# Shaping a minibinder against a nematode tafazzin family protein

An exposed patch of aromatic and aliphatic side chains poses a particular problem when charged groups lie among them. A binder must cover the oily surface closely, yet leave every polar group it buries with a partner to replace the water it has lost. The site considered here, on a tafazzin family protein from Rhabditida, was of this kind: a largely helical surface where phenylalanine and tryptophan lay near lysine, arginine and serine. All structures and effects described below were computed, and none was measured.

Target sequence: MDKSYGFQFQWPFPKNPNALYRFASKATLIAVLSACKLIFSLNMNRISVINKNRLLSALENKSRPLITISNHRSNMDDPLIWCLFTWREFFSNISRFRYTLAAHNICFTKAWHSWFFSLGKCVPVVRGEGVYQKGVDFCIEKLAENQWIHIFPEGKVTPIPIRIKWGVARMIMESPNPPILLPIWIHQMADVWPQSKPYYPRVGKHVTVLIGCEVDMKEHMWRFRTGSERERRKALADFVQEKLFNLGAQIDQTKF

Starting binder, a 63-residue minibinder: MEEFFKFFKNEEQREEFLELMKRWAKKIAEIEKNPEEMSDEEILEAVAKMIKAFYEFLEKLKN

A model of the two together, with the target as the first chain:
Amino acid sequence: MDKSYGFQFQWPFPKNPNALYRFASKATLIAVLSACKLIFSLNMNRISVINKNRLLSALENKSRPLITISNHRSNMDDPLIWCLFTWREFFSNISRFRYTLAAHNICFTKAWHSWFFSLGKCVPVVRGEGVYQKGVDFCIEKLAENQWIHIFPEGKVTPIPIRIKWGVARMIMESPNPPILLPIWIHQMADVWPQSKPYYPRVGKHVTVLIGCEVDMKEHMWRFRTGSERERRKALADFVQEKLFNLGAQIDQTKF
Amino acid sequence: MEEFFKFFKNEEQREEFLELMKRWAKKIAEIEKNPEEMSDEEILEAVAKMIKAFYEFLEKLKN
Repeated sequence: MDKSYGFQFQWPFPKNPNALYRFASKATLIAVLSACKLIFSLNMNRISVINKNRLLSALENKSRPLITISNHRSNMDDPLIWCLFTWREFFSNISRFRYTLAAHNICFTKAWHSWFFSLGKCVPVVRGEGVYQKGVDFCIEKLAENQWIHIFPEGKVTPIPIRIKWGVARMIMESPNPPILLPIWIHQMADVWPQSKPYYPRVGKHVTVLIGCEVDMKEHMWRFRTGSERERRKALADFVQEKLFNLGAQIDQTKF
Repeated sequence: MEEFFKFFKNEEQREEFLELMKRWAKKIAEIEKNPEEMSDEEILEAVAKMIKAFYEFLEKLKN
């Protein structure tokens, strides 16, 4: 067993993806988004986005890596959050569509599960193995390619804000070109897809997605240059957490 | 890839699947090249047609 990965099967992303893999990934993303949009169709549920232009503008800037971060209140926050895109907006950004982290023991338990989630750009991570693991290394590689990474930095689905994990700090510190950081707050997605049984979408609910202000990390990295590597990661994680939770406080009455 | 092709009963089913994927690839590339030249309704119609065609192919596999 390769102890670097914490699971018994091969890393699910090809080293040099060919045209077939890239097509299969796009087809998977289209199929998944189609299913998710049905949940918000025919007035069954509503999804509203505030300051959408900030996300679209960040995506238009293909010369910079992008990290979006959000709270996590539902197991279906990703992919349901992406219903905020019109089909035109989705296709304009499909080649650069986000990678996101997923726990290996939930999504990557069988070979065909691993392939499917890889096509959906879900990157396996091993909970409890810290910030130095292949899933985080992979994301750093994609940031070097100016790709888009979406992170739930709390590290799990939670009904209340909790201390964020430091993986995002490592990604920012080790990205060759410091990324644009864009905080996003997902308000009330648990009303549509709660953690409790029964596991089906509810109807009559309204989700609001609040897009925060871009943070150009190139302009802020000087703040995190002193101290041990651990101290710098903590300070950067605190900065990221502040940006996310300050955004949440604008719309969410949960005590932070 | 070889494991996936075992799902098809014959060469005709494999060729039909490949032709469906070629049509998907062509349509996705057309939309992605210039999405602003299509309305959201036109793109949705194209996506719906792609999904319908795939569903119809899957129904053939059941029979």

The starting binder met the target mainly through its second and third helices and the loop between them. Each variant was built on the best design so far, called the reference, and compared with it. Swaps always refer to the binder.

## 1. S39P

Binder Ser39, in the loop leading into helix 3, only grazed target Arg88. The model suggested that S39P left affinity far lower than before, and the starting design remained the reference.

No reliable bound arrangement emerged. So faint a contact hardly explained the loss, but proline restricts the backbone and may have distorted a loop whose neighboring residues hydrogen-bonded to the target.

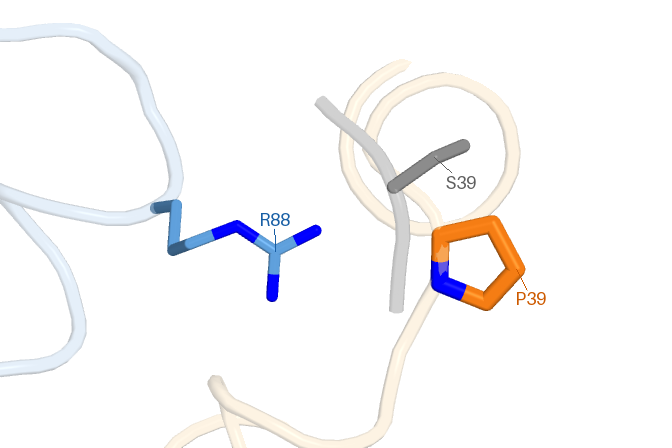
S39P beside target Arg88, with the old side chain in gray, the new one in orange and target residues in blue. Only one of the repeated predictions is pictured each time, with dashes for its possible hydrogen bonds; the description keeps to bonds found in a majority of the models.

## 2. W24V/I31Y

On binder helix 2, Trp24 lay against target Phe23 and Ala27, and Ile31 against target Phe91. W24V/I31Y was expected to weaken the complex severely and was discarded.

The binder could not be placed with confidence. Valine offers much less surface than tryptophan, while tyrosine may have crowded Phe91. Either swap could have been responsible.

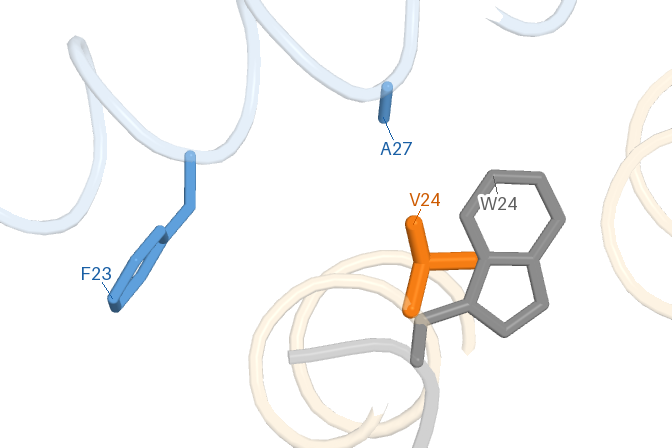
W24V with target Phe23 and Ala27.

## 3. V47M

Binder Val47, on helix 3, nestled among target Ile30, Trp87 and Phe91. In the calculations, V47M appeared to compromise binding badly, so valine stayed.

The variant had no dependable docking geometry. Since methionine is also hydrophobic, the likely problem was shape: its longer chain may not have fitted the space occupied by valine.

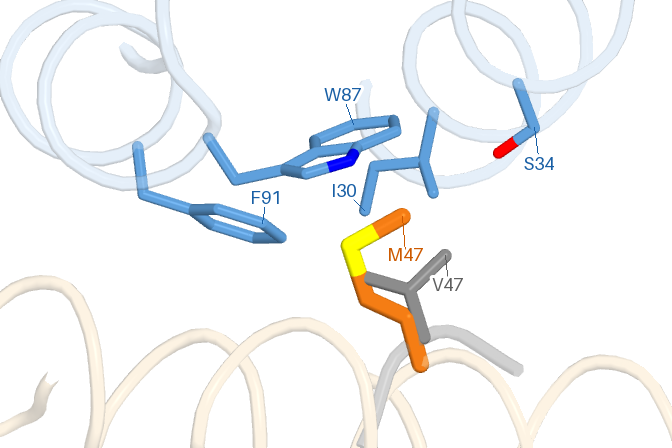
V47M among target Ile30, Ser34, Trp87 and Phe91.

## 4. M21A/E32L

Binder Met21, on helix 2, rested on target Phe23. Farther along that helix, Glu32 formed a salt bridge with target Lys26, hydrogen-bonded to Ser95 and touched Ile94. The predicted effect of M21A/E32L on binding was strongly unfavorable, and the reference stood.

The model settled on no clear complex. Alanine would cover less of Phe23, and leucine could make neither of glutamate's polar interactions, but the two costs could not be separated.

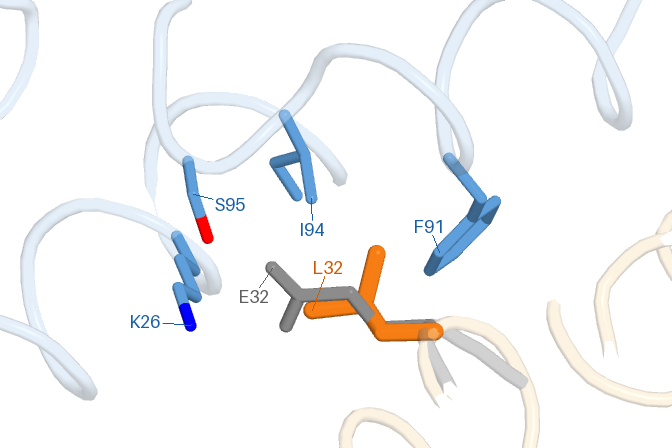
E32L with target Lys26, Phe91, Ile94 and Ser95, the variant laid onto the earlier design's pose.

## 5. M21T/E36L

This variant changed binder Met21, the neighbor of target Phe23, together with Glu36, which brushed target Arg88 from the end of helix 2. M21T/E36L pushed predicted binding sharply downward and was not kept.

Its position on the target was uncertain. Short, polar threonine may have been a poor partner for the aromatic ring, although removing a negative charge near Arg88 could also have mattered.

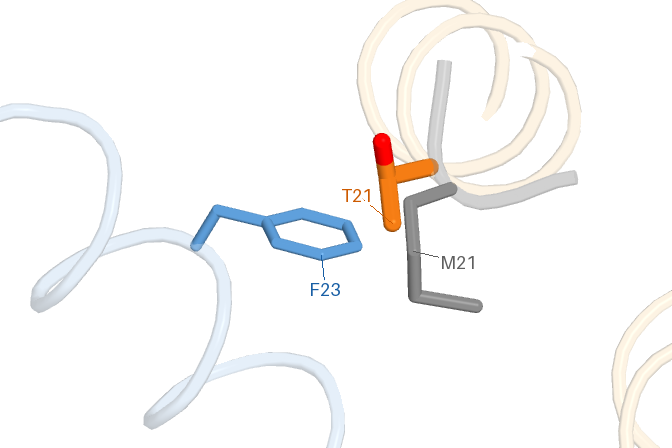
M21T beside target Phe23.

## 6. E32I/I51Y

Binder Glu32 engaged target Lys26, Ile94 and Ser95, whereas Ile51, on helix 3, only just reached target Ser34. The E32I/I51Y variant lost much of its predicted affinity, leaving the reference unchanged.

No trustworthy interface was obtained. Isoleucine, like leucine, lacked the carboxylate that had paired with Lys26. That was a plausible cause, but the added bulk of Tyr51 could not be excluded.

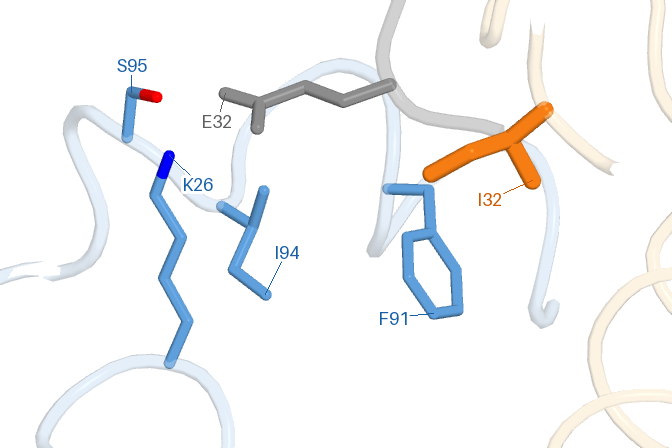
E32I with target Lys26, Phe91, Ile94 and Ser95, the variant superimposed on the earlier design's pose.

## 7. D40E

Binder Asp40, at the start of helix 3, touched target Thr86 and hydrogen-bonded to the backbone of Arg88. The model suggested that D40E left affinity higher than before, and this variant became the reference.

Glu40 kept those interactions and added both side-chain contact and a hydrogen bond with target Trp87, the latter to its backbone. The extra methylene probably let the same carboxylate reach a better position against the target's main chain.

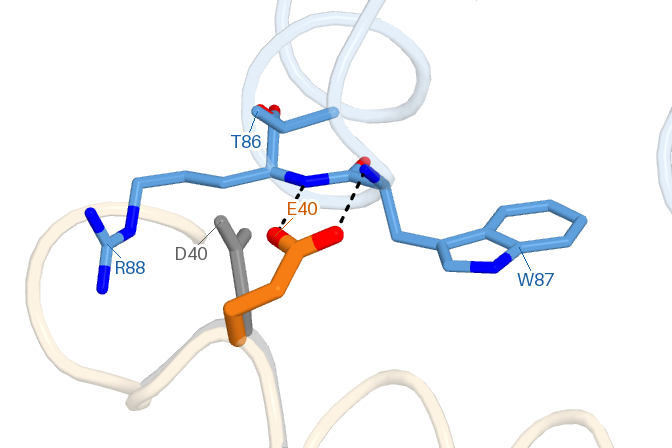
D40E with target Thr86, Trp87 and Arg88.

## 8. M21R

Binder Met21, still lying against target Phe23, was now replaced alone. M21R was expected to weaken the complex greatly, and the D40E design remained the reference.

The binding mode was unresolved. Arginine has ample length but ends in a strongly hydrated charge. Together with the paired alanine and threonine swaps, this suggested that Phe23 favored a partner both long and nonpolar.

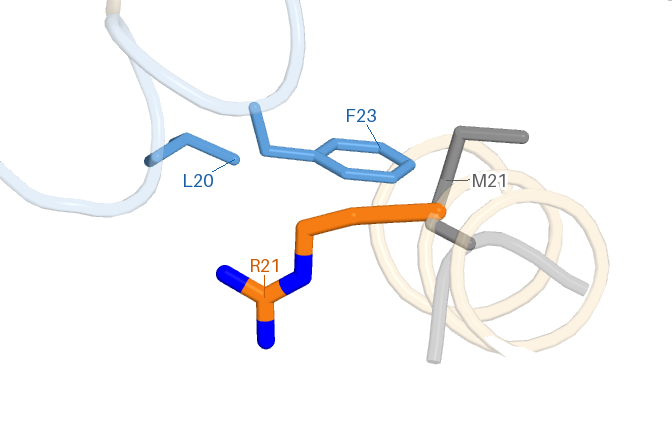
M21R near target Leu20 and Phe23.

## 9. A25M/V47Y

Binder Ala25, on helix 2, also touched target Phe23, while Val47 now lay against target Trp87 and Phe91. As modelled, A25M/V47Y appeared to compromise binding severely and was set aside.

There was no convincing placement of the binder. Both swaps enlarged small side chains already in contact with aromatic rings, so either might have forced the surfaces apart.

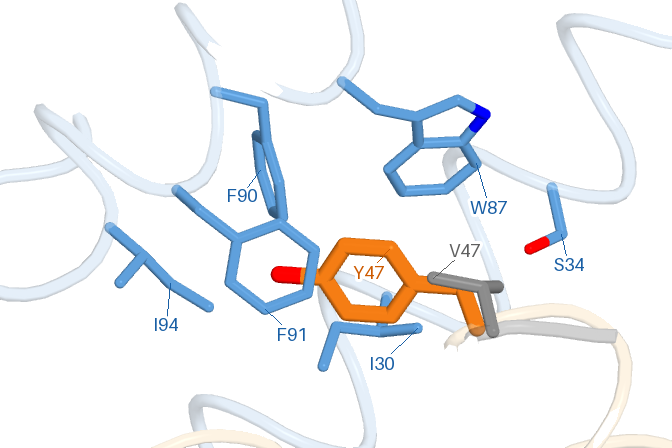
V47Y among target Ile30, Ser34, Trp87, Phe90, Phe91 and Ile94, the variant laid onto the earlier design's pose.

## 10. I31M/E36T

Binder Ile31 leaned on target Phe91, and Glu36 made only glancing contact with target Arg88. The predicted effect of I31M/E36T was unfavorable, and neither swap was carried forward.

Met31 still touched Phe91, and Thr36 made a backbone hydrogen bond to Arg88. Elsewhere, binder Ile28 gained contact with target Lys26, but binder Pro35 lost its contact with Phe91. Poorer coverage of that ring may have outweighed the gains, though neither swap could be singled out.

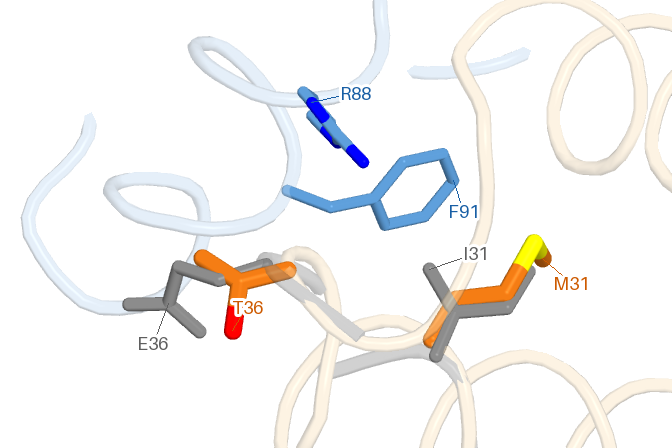
I31M/E36T with target Arg88 and Phe91.

## 11. V47Y

Here tyrosine alone replaced binder Val47, next to target Trp87 and Phe91. V47Y pushed computed binding steeply downward, so the reference was retained.

Again no reliable complex formed in the model. This swap was therefore sufficient to account for variant 9, leaving the effect of A25M unknown. With both methionine and tyrosine disfavored, position 47 probably had little spare room.

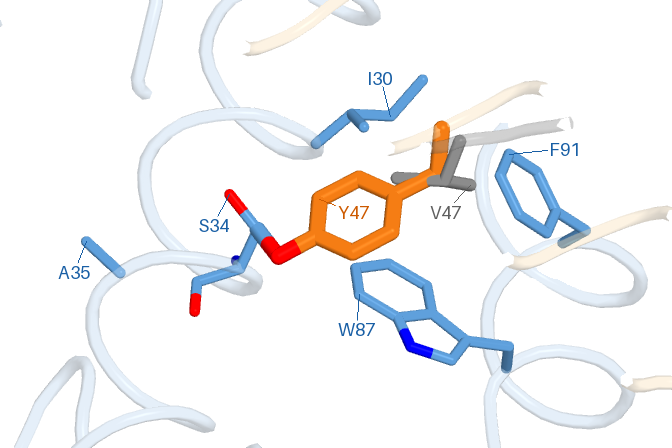
V47Y among target Ile30, Ser34, Ala35, Trp87 and Phe91.

## 12. E32Q

Binder Glu32, the partner of target Lys26, Ile94 and Ser95, was exchanged for its amide counterpart. The E32Q variant suffered a large loss of predicted affinity and was dropped.

Its contacts could not be assigned with confidence. Glutamine preserves glutamate's size and can still form hydrogen bonds, but carries no charge. The result thus pointed to the salt bridge with Lys26 as an important part of the interface.

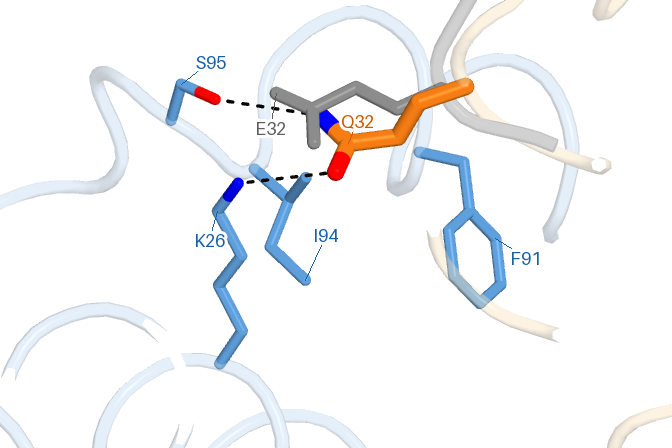
E32Q with target Lys26, Phe91, Ile94 and Ser95.

## 13. E2P

Binder Glu2, at the beginning of helix 1, had no persistent contact with the target. The model suggested that E2P raised affinity, and the new reference carried both E2P and D40E.

Pro2 had no steady partner on the target either, so contacts did not explain the gain. Proline is often well suited to the first turn of a helix and may have helped order the binder's amino terminus.

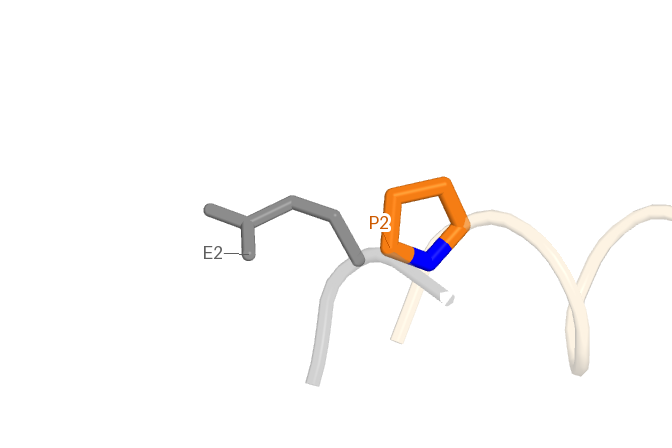
E2P, with no target residue close enough to be drawn.

## 14. M21H/A25F

Binder Met21 and Ala25, one helical turn apart, both touched target Phe23. M21H/A25F was expected to weaken the complex drastically and was not adopted.

The model gave no secure orientation for the binder. Two new rings might have crowded Phe23, and histidine is also more polar than methionine. Their separate contributions remained unknown.

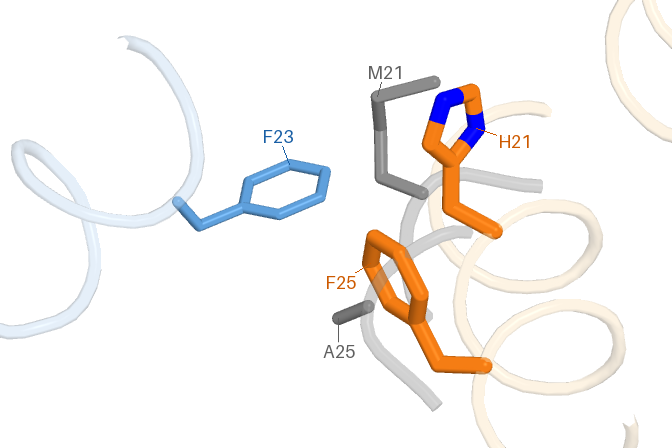
M21H/A25F beside target Phe23, the variant superimposed on the earlier design's pose.

## 15. E32R

This swap reversed the charge of binder Glu32, which paired with target Lys26 and also contacted Ile94 and Ser95. In the calculations, E32R appeared to compromise binding heavily, and glutamate stayed.

No well-defined interface was predicted. Arginine would be expected to repel Lys26. Leucine, isoleucine, glutamine and arginine all lacked a negative charge, the simplest common explanation for the losses at this position.

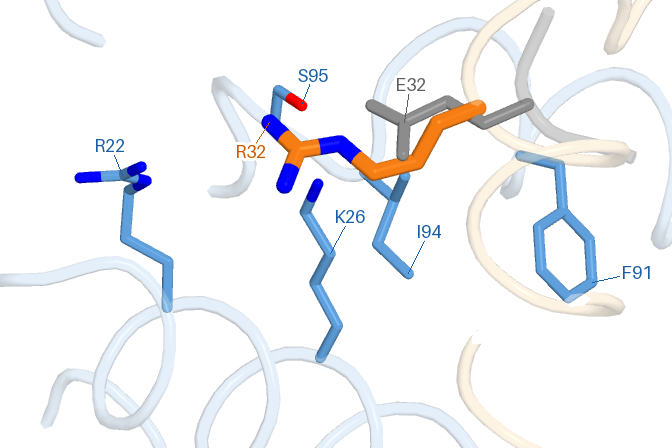
E32R with target Arg22, Lys26, Phe91, Ile94 and Ser95, the variant laid onto the earlier design's pose.

## 16. P35V/L44A

Binder Pro35, near the end of helix 2, touched target Phe91 and Ser92, while Leu44, on helix 3, rested against target Trp87. The predicted effect of P35V/L44A was favorable, and it became the reference.

Val35 kept contact with Phe91 and gave up Ser92, but now lay against Arg88 and formed a backbone hydrogen bond with it. Ala44 scarcely reached Trp87, and binder Ile28 gained contact with target Ala27. Removing proline may have let the helix end settle closer to Arg88, or the smaller alanine may have eased the fit. Neither swap was tested alone.

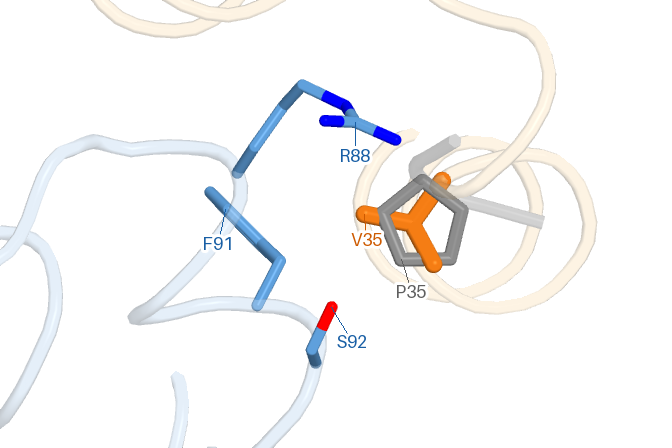
P35V with target Arg88, Phe91 and Ser92.

## The resulting design

The best design overall carried E2P/P35V/D40E/L44A. Its predicted binding was far better than that of the starting binder, and its interface was modelled with confidence.

Final sequence: MPEFFKFFKNEEQREEFLELMKRWAKKIAEIEKNVEEMSEEEIAEAVAKMIKAFYEFLEKLKN

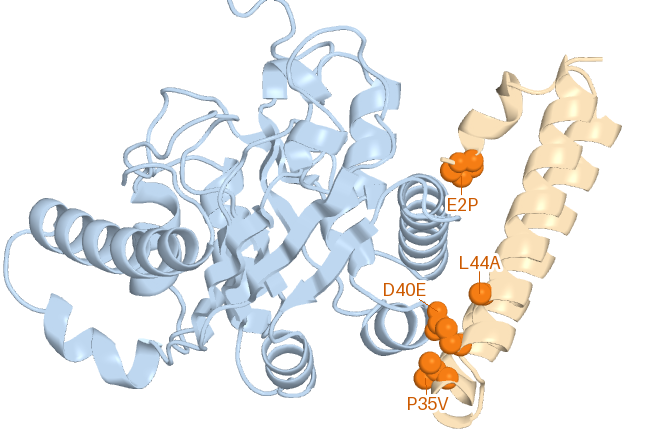
The whole final complex, with the target in pale blue, the binder in pale orange and the side chains that differ from the start as orange spheres.

## What the target favored

The predictions favored close nonpolar coverage of two regions. Around target Phe23, this came from binder Met21, Trp24, Ala25 and Ile28, with a long, uncharged side chain apparently preferred at position 21. Around target Trp87 and Phe91, it came from binder Ile31, Val35, Ile43 and a compact Val47. At the margins, binder Met1 touched target Trp115 and Ile51 touched target Ser34.

Two binder glutamates supplied polar anchors. Position 32 favored a negative charge facing target Lys26 and Ser95, and position 40 favored glutamate over aspartate for reaching the backbone of target Trp87 and Arg88. Backbone hydrogen bonds from binder Val35 and Met38 also held Arg88. Away from the interface, proline was favored at position 2, and Val35 and Ala44 were supported only as a pair.

The predictions argued against neutralizing or reversing the charge at binder position 32, enlarging Val47, placing arginine at 21 and introducing proline at 39. Shrinking Trp24 or enlarging Ala25, Ile31 or Ile51 also warranted caution, although those swaps were only examined alongside others.